# Side-chain swaps in a minibinder against a response regulator

The target is a response regulator from the Terrabacteria group.

Target sequence: MKSYKILVADDETSIRTMLEMILSADGHEVISVSDGRETLEYLKNNTPDAILLDVRMPDISGLEICSRVKRVSRLKNVPVILLTAMDDQQTQREAKLARADGIIYKPLSGKNLRTRVRSIIEGTAQGFEPEP

Starting minibinder sequence: DLNRLRPIGDPALQRRVFRRLVRVFRKAGFAVTERQIRAAARRFYRENGRAREMTEEQVFLEVMGAIVLTN

Modelled complex:
Amino acid sequence: MKSYKILVADDETSIRTMLEMILSADGHEVISVSDGRETLEYLKNNTPDAILLDVRMPDISGLEICSRVKRVSRLKNVPVILLTAMDDQQTQREAKLARADGIIYKPLSGKNLRTRVRSIIEGTAQGFEPEP
Amino acid sequence: DLNRLRPIGDPALQRRVFRRLVRVFRKAGFAVTERQIRAAARRFYRENGRAREMTEEQVFLEVMGAIVLTN
Repeated sequence: MKSYKILVADDETSIRTMLEMILSADGHEVISVSDGRETLEYLKNNTPDAILLDVRMPDISGLEICSRVKRVSRLKNVPVILLTAMDDQQTQREAKLARADGIIYKPLSGKNLRTRVRSIIEGTAQGFEPEP
Repeated sequence: DLNRLRPIGDPALQRRVFRRLVRVFRKAGFAVTERQIRAAARRFYRENGRAREMTEEQVFLEVMGAIVLTN
């Protein structure tokens, strides 16, 4: 199976460690950062194969980062997948307006996360659930 | 001490690892119950032998990894 370089942004150390373990077990190279500033700093000189962003970060929201990424020619085609606990219509609408490629809702499952991330990167599944 | 080698059958080590696993999975919002965490830890100790020496950090990471990769 193909390996991807995935940038992971989450402000909680334990969650970053879990995401690293889960995605590395699927063969990916994981770069993890702890906030929005570090995310943008990495993206200044690097183009990952995908970006996995927690929506709620202390300095810059994942939605704002997604919007910025999609406006940069080098980065606009990089899949951006948002992590959120908020499964509501407003959050899904905001993610689509920011041009995110998908959402993964907490609570997390290791098997579901690996499968969802890969299929969104490879374009084999929809990144958003149908509206309730 | 997270870096001290000790037998993994040590009850104090096992209690600290279990408490830490529960805290971490609860904080992360990972879809796993305390019963599942306990079962994974018991399986780890059974499969590796109670006299085997590991650091508390090594045990924690091994059991956490087993849980996230099977759930």

All structures and binding effects described here are predicted by computer, and none has been measured at the bench.

## The end of helix 3 and the loop after helix 1

The swap L69P, in binder helix 3, is predicted to diminish binding sharply. Leu69 only grazes target Met21, Ile22, Ala25 and Arg114, yet with proline the binder cannot be placed reliably on the target. Proline lacks the amide hydrogen that a helix needs, so the likely cause is a distorted helix end rather than the loss of such light contacts. The starting sequence remains the working design.

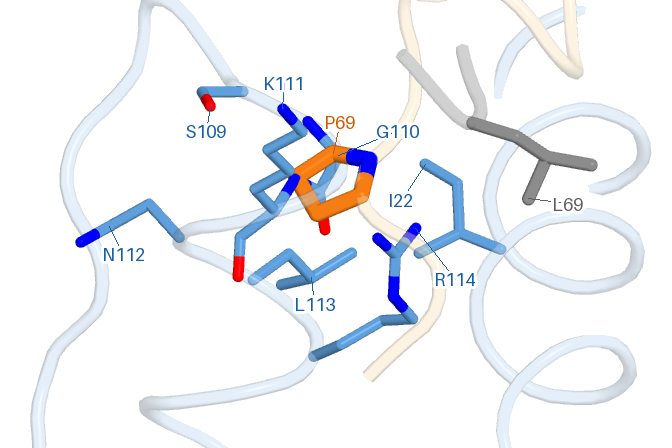
L69P overlaid on the earlier design's pose near target Ile22, Gly110 and Arg114, with the old side chain in gray, the new one in orange and target residues in blue. The close-ups each come from a single predicted structure, whose polar contacts are dashed; some don't hold up in repeat predictions, and the text doesn't count them.

One residue along, T70N leaves predicted binding about the same. Binder Thr70 brushes target Lys111, while asparagine keeps no lasting contact with the target. That glancing touch seems to be worth little, and the working design keeps threonine.

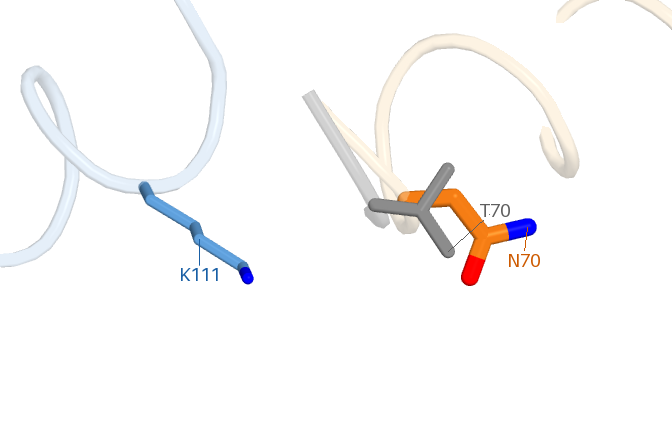
T70N beside target Lys111.

The T70D variant is also predicted to bind about as well as the working design. An acid near target Lys111 could in principle form a salt bridge, but Asp70 settles against no target residue. A nearby opposite charge does not guarantee a pairing, and the swap is dropped.

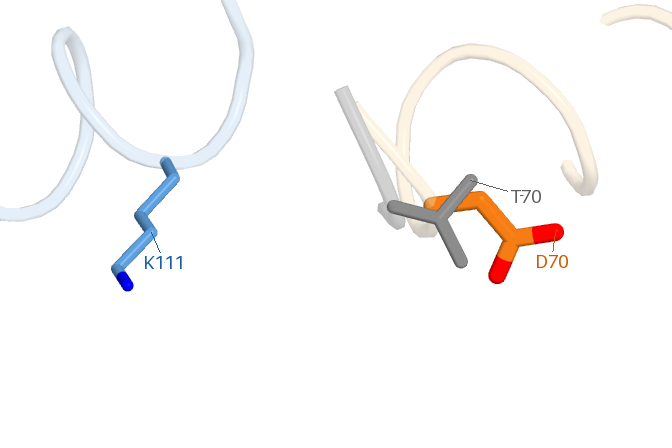
T70D with target Lys111.

In the loop after binder helix 1, A31R makes no appreciable difference to predicted binding. Alanine and arginine both rest on target Pro107 and form a backbone-to-backbone hydrogen bond with target Leu108. That bond needs no particular side chain, which may be why such different residues fare alike. Ala31 stays.

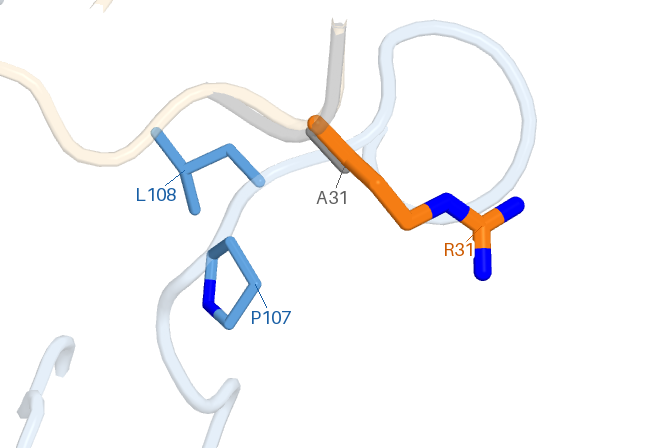
A31R next to target Pro107 and Leu108.

## Helix 3 beside target Met21

G65R, in binder helix 3, is predicted to boost binding. Glycine hardly reaches target Met21, whereas arginine lies against it. The hydrocarbon stem of arginine can cover a methionine while its charged tip stays in water, and replacing glycine generally steadies a helix, so either effect may contribute. Arg65 enters the working design.

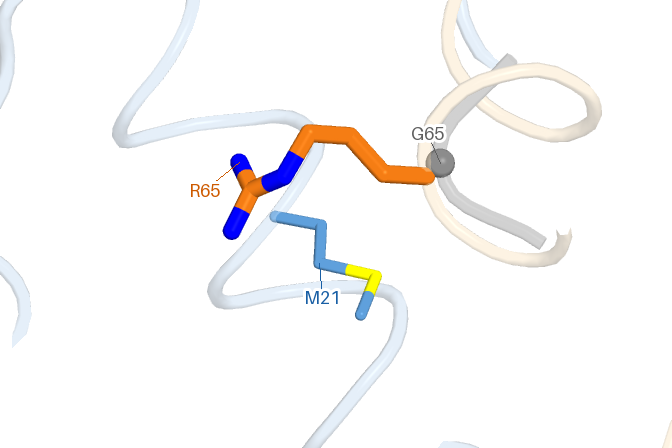
G65R beside target Met21.

With R65K, predicted binding holds level. Lysine meets target Met21 as arginine does, and it too has a long stem ending in a positive charge. The guanidinium group of arginine therefore appears dispensable, though with nothing gained the working design retains Arg65.

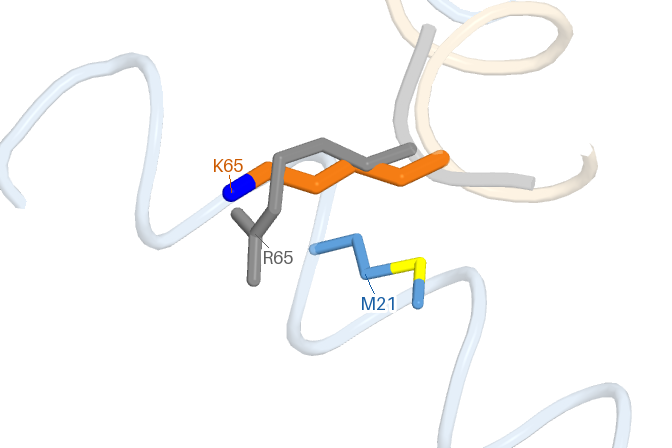
R65K with target Met21.

The R65M variant is a far poorer predicted binder. Where Arg65 leans on target Met21, the methionine variant yields no dependable arrangement of the complex, so its contacts cannot explain the drop. A long, uncharged side chain may disturb how this helix sits in a way that glycine, arginine and lysine do not, but that is conjecture. Arg65 is kept.

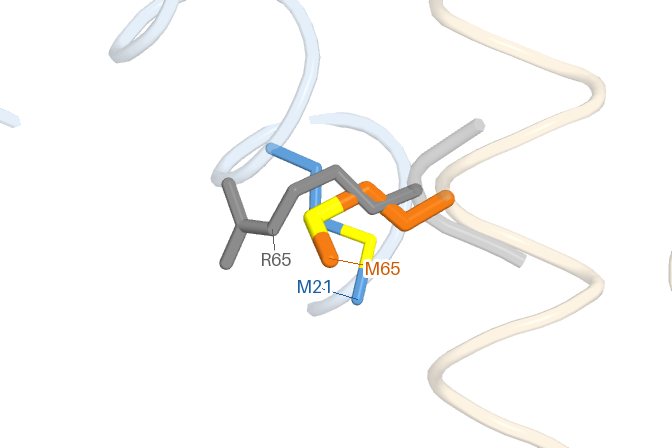
R65M shown with target Met21.

## Helix 1, helix 3 and the binder's C-terminus

A28L, at the end of binder helix 1, gives a variant predicted to bind much worse. Ala28 nestles against target Ile15 and Met18, and with leucine no trustworthy binding mode emerges. Leucine suits those hydrophobic neighbours chemically, so the probable trouble is a lack of room. The swap is discarded.

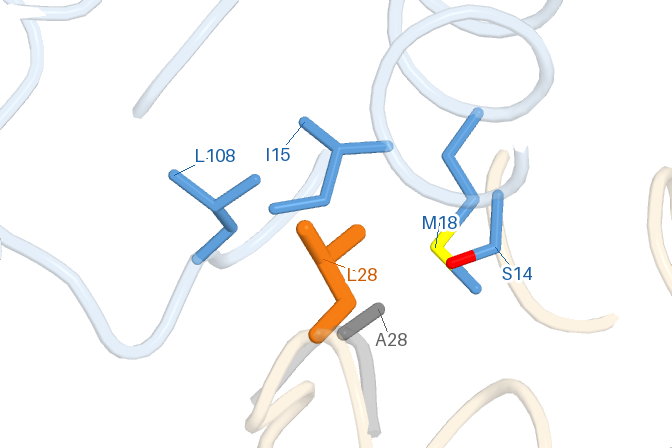
A28L superimposed on the earlier design's pose, with target Ser14, Ile15, Met18 and Leu108.

At the binder's last residue, N71D has little effect on predicted binding. Asn71 hydrogen-bonds through its backbone to target Ser109. Aspartate instead sits against target Ser109 and Gly110 and hydrogen-bonds to the backbone of Gly110 and Lys111, while binder Phe30 loses contact with target Met18. The gains and losses may cancel, and Asn71 remains.

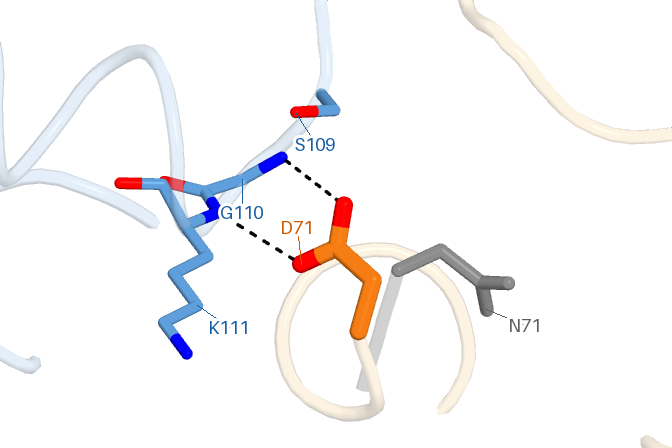
N71D alongside target Ser109, Gly110 and Lys111.

Back in helix 3, L61P is predicted to diminish binding. Binder Leu61 presses on target Met21, which proline only skims. Reduced hydrophobic contact is a plausible cause, and proline may also strain the helix. The working design keeps leucine.

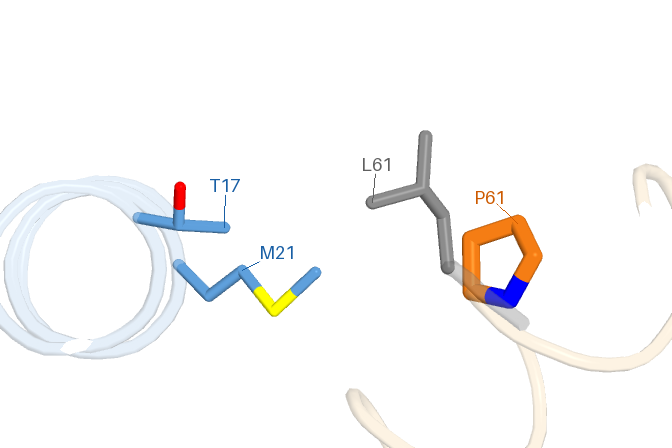
L61P near target Thr17 and Met21.

A28K produces a poorer predicted binder. Lysine keeps alanine's contact with target Ile15, gives up Met18 and reaches target Glu12 to form a salt bridge. Meanwhile binder Lys27 loses its own packing and salt bridge with Glu12, and binder Phe30 picks up target Ile22. The new ion pair thus seems merely to replace an existing one, at the cost of a close hydrophobic fit. Ala28 stays.

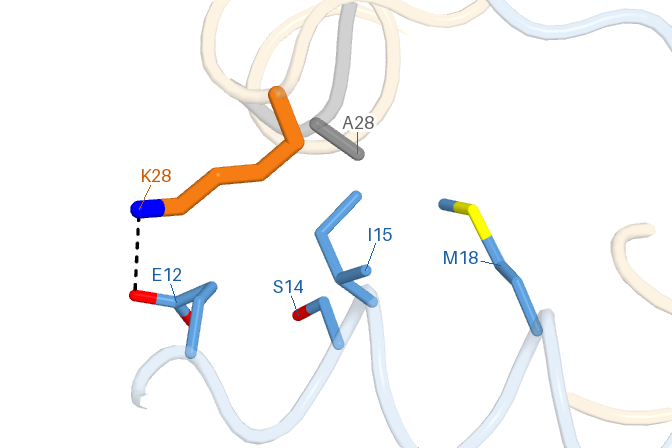
A28K among target Glu12, Ser14, Ile15 and Met18.

At the same position, A28V is predicted to bind neither better nor worse. Valine preserves the contacts with target Ile15 and Met18 and adds Ser14. Taken with the leucine and lysine variants, this suggests a site that accepts compact nonpolar side chains and resists longer ones. The working design continues with alanine.

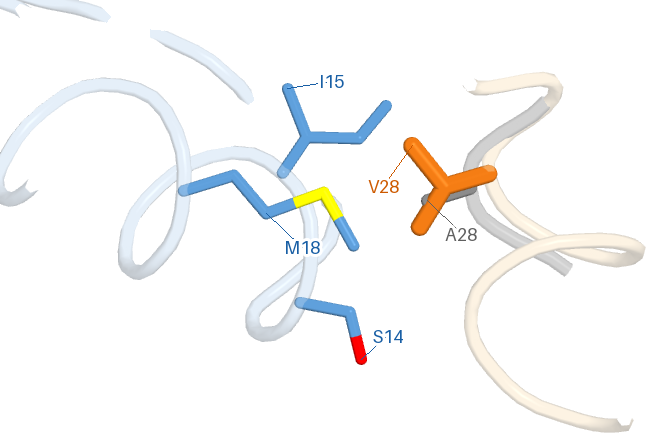
A28V with target Ser14, Ile15 and Met18.

The L69D variant, altered near the end of helix 3, is predicted to bind worse. In the current working design Leu69 rests on target Ala25, whereas aspartate makes only faint contact with Ala25 and Arg114 and forms no salt bridge. It apparently trades a useful nonpolar contact for an unpaired charge, so Leu69 is retained.

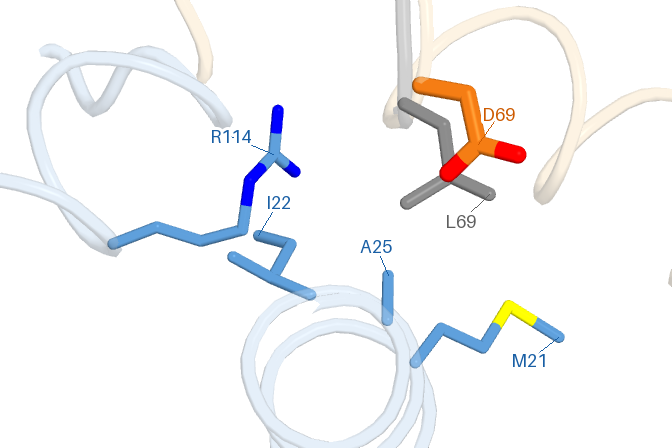
L69D near target Met21, Ile22, Ala25 and Arg114.

## The binder loops along target Lys106 to Lys111

F30Y, in the loop after helix 1, makes a better predicted binder. Phe30 contacts target Met18, Leu108, Ser109 and Gly110. Tyrosine still lies against Met18, Leu108 and Ser109, adds Ile22, and hydrogen-bonds to the backbone of Gly110. The added hydroxyl probably supplies a polar anchor while the ring continues to cover hydrophobic surface. Tyr30 joins Arg65 in the working design.

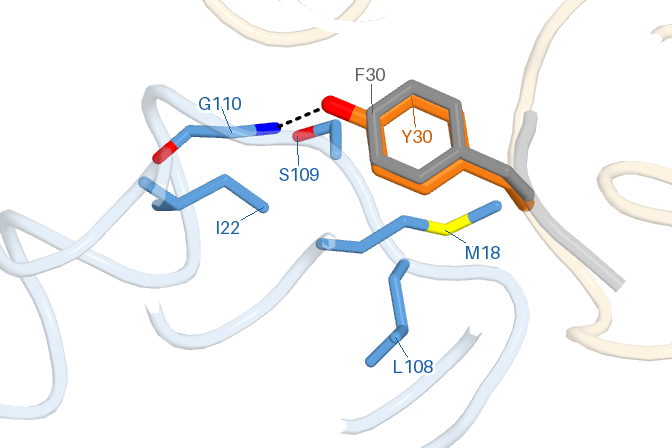
F30Y among target Met18, Ile22, Leu108, Ser109 and Gly110.

The neighbouring swap G29Q is predicted to boost binding. Glutamine preserves glycine's main-chain hydrogen bond with target Leu108 and brings a side chain that lies against target Lys106. Elsewhere, binder Leu69 regains its hold on target Ala25. The benefit may come from widening the interface without upsetting the backbone pairing, and Gln29 is carried forward.

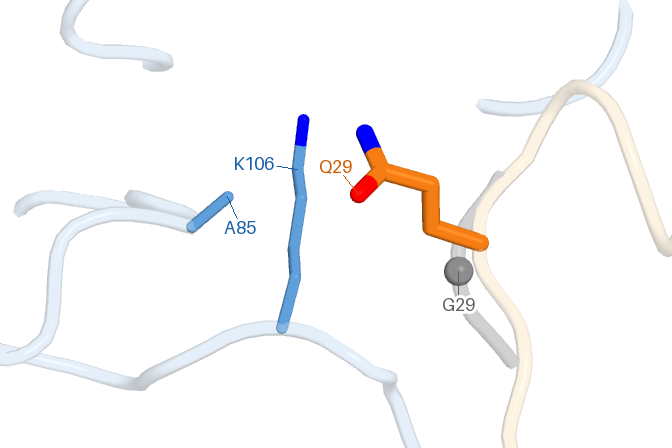
G29Q beside target Ala85 and Lys106.

N71T leaves predicted binding essentially unchanged. The backbone of binder Asn71 hydrogen-bonds with target Ser109 and Gly110, while threonine only brushes these residues and Lys111. Binder Tyr30 gains contact with target Met18, but binder Val68 and Leu69 slip off target Met21 and Ala25, respectively. The contacts do not make clear why these losses cost so little. Asn71 stays.

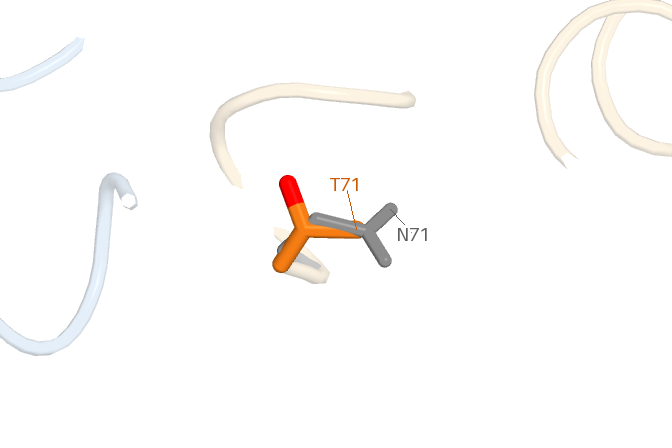
N71T, with no target residue near enough to be drawn.

## The helices facing target Ser14 and Met18

In helix 3, M64Y is predicted to diminish binding greatly. Tyrosine touches target Met18 and Met21 just as methionine does, but the surroundings shift. Binder Val24 leaves target Ser14, binder Leu61 leaves Met21, and the salt bridge from binder Lys27 to target Glu12 breaks. New contacts of binder Ala28 with Ser14, and of binder Tyr30 with Met18 and Gly110, do not compensate. A rigid ring may wedge the surfaces out of register where flexible methionine adapts. Met64 is kept.

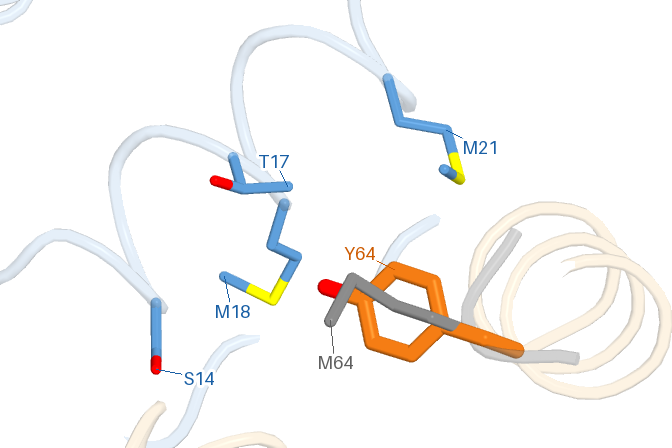
M64Y facing target Ser14, Thr17, Met18 and Met21.

The V24A variant, altered in helix 1, is predicted to bind better. Val24 sits against target Ser14, whereas alanine only grazes Ser14 and Met18. Binder Ala28 now reaches Ser14 and binder Tyr30 meets Met18, although the salt bridge between binder Lys27 and target Glu12 is lost. Those same shifts accompany M64Y, so they cannot alone explain the gain. Perhaps the smaller side chain lets helix 1 settle without dislodging helix 3. Ala24 is adopted.

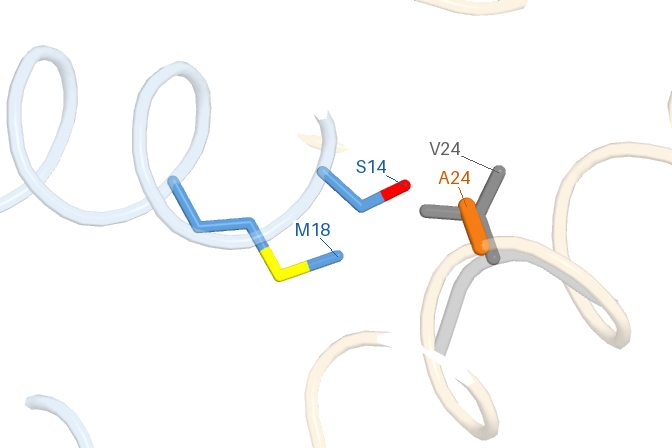
V24A next to target Ser14 and Met18.

## The interface as a whole

The best design overall combines V24A, G29Q, F30Y and G65R. It is a far better predicted binder than the starting sequence, and its interface is modelled with confidence.

Final minibinder sequence: DLNRLRPIGDPALQRRVFRRLVRAFRKAQYAVTERQIRAAARRFYRENGRAREMTEEQVFLEVMRAIVLTN

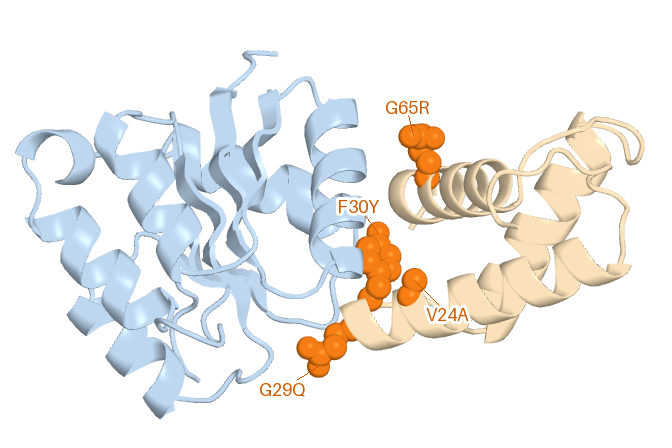
The whole final complex, with the target in pale blue, the binder in pale orange and the side chains changed by V24A, G29Q, F30Y and G65R as orange spheres.

The predictions favor a binder that covers the target's hydrophobic helix face, made of Ile15, Met18, Met21, Ile22 and Ala25. Binder Phe25 and Ala28 do this from helix 1, and Leu61, Met64, Val68 and Leu69 from helix 3. Helix 1 does best with small side chains at 24 and 28: alanine at the former, and alanine or valine at the latter. Helix 3 is suited by flexible methionine at 64 and by a long, positively charged arginine or lysine at 65.

They also favor a binder loop that pairs with the backbone of target Leu108 through positions 29 and 31. Glutamine at 29 extends the contact to target Lys106, and tyrosine at 30 combines ring packing with a hydrogen bond to target Gly110. Binder positions 31, 70 and 71 tolerate the swaps tried there without gaining from them.

The changes to avoid, by these predictions, are proline in helix 3, leucine or lysine at 28, tyrosine at 64, methionine at 65 and aspartate at 69. Placing opposite charges near target Glu12, Lys111 or Arg114 brings no predicted benefit in these variants, so close fit and backbone hydrogen bonds appear to matter more here than added salt bridges.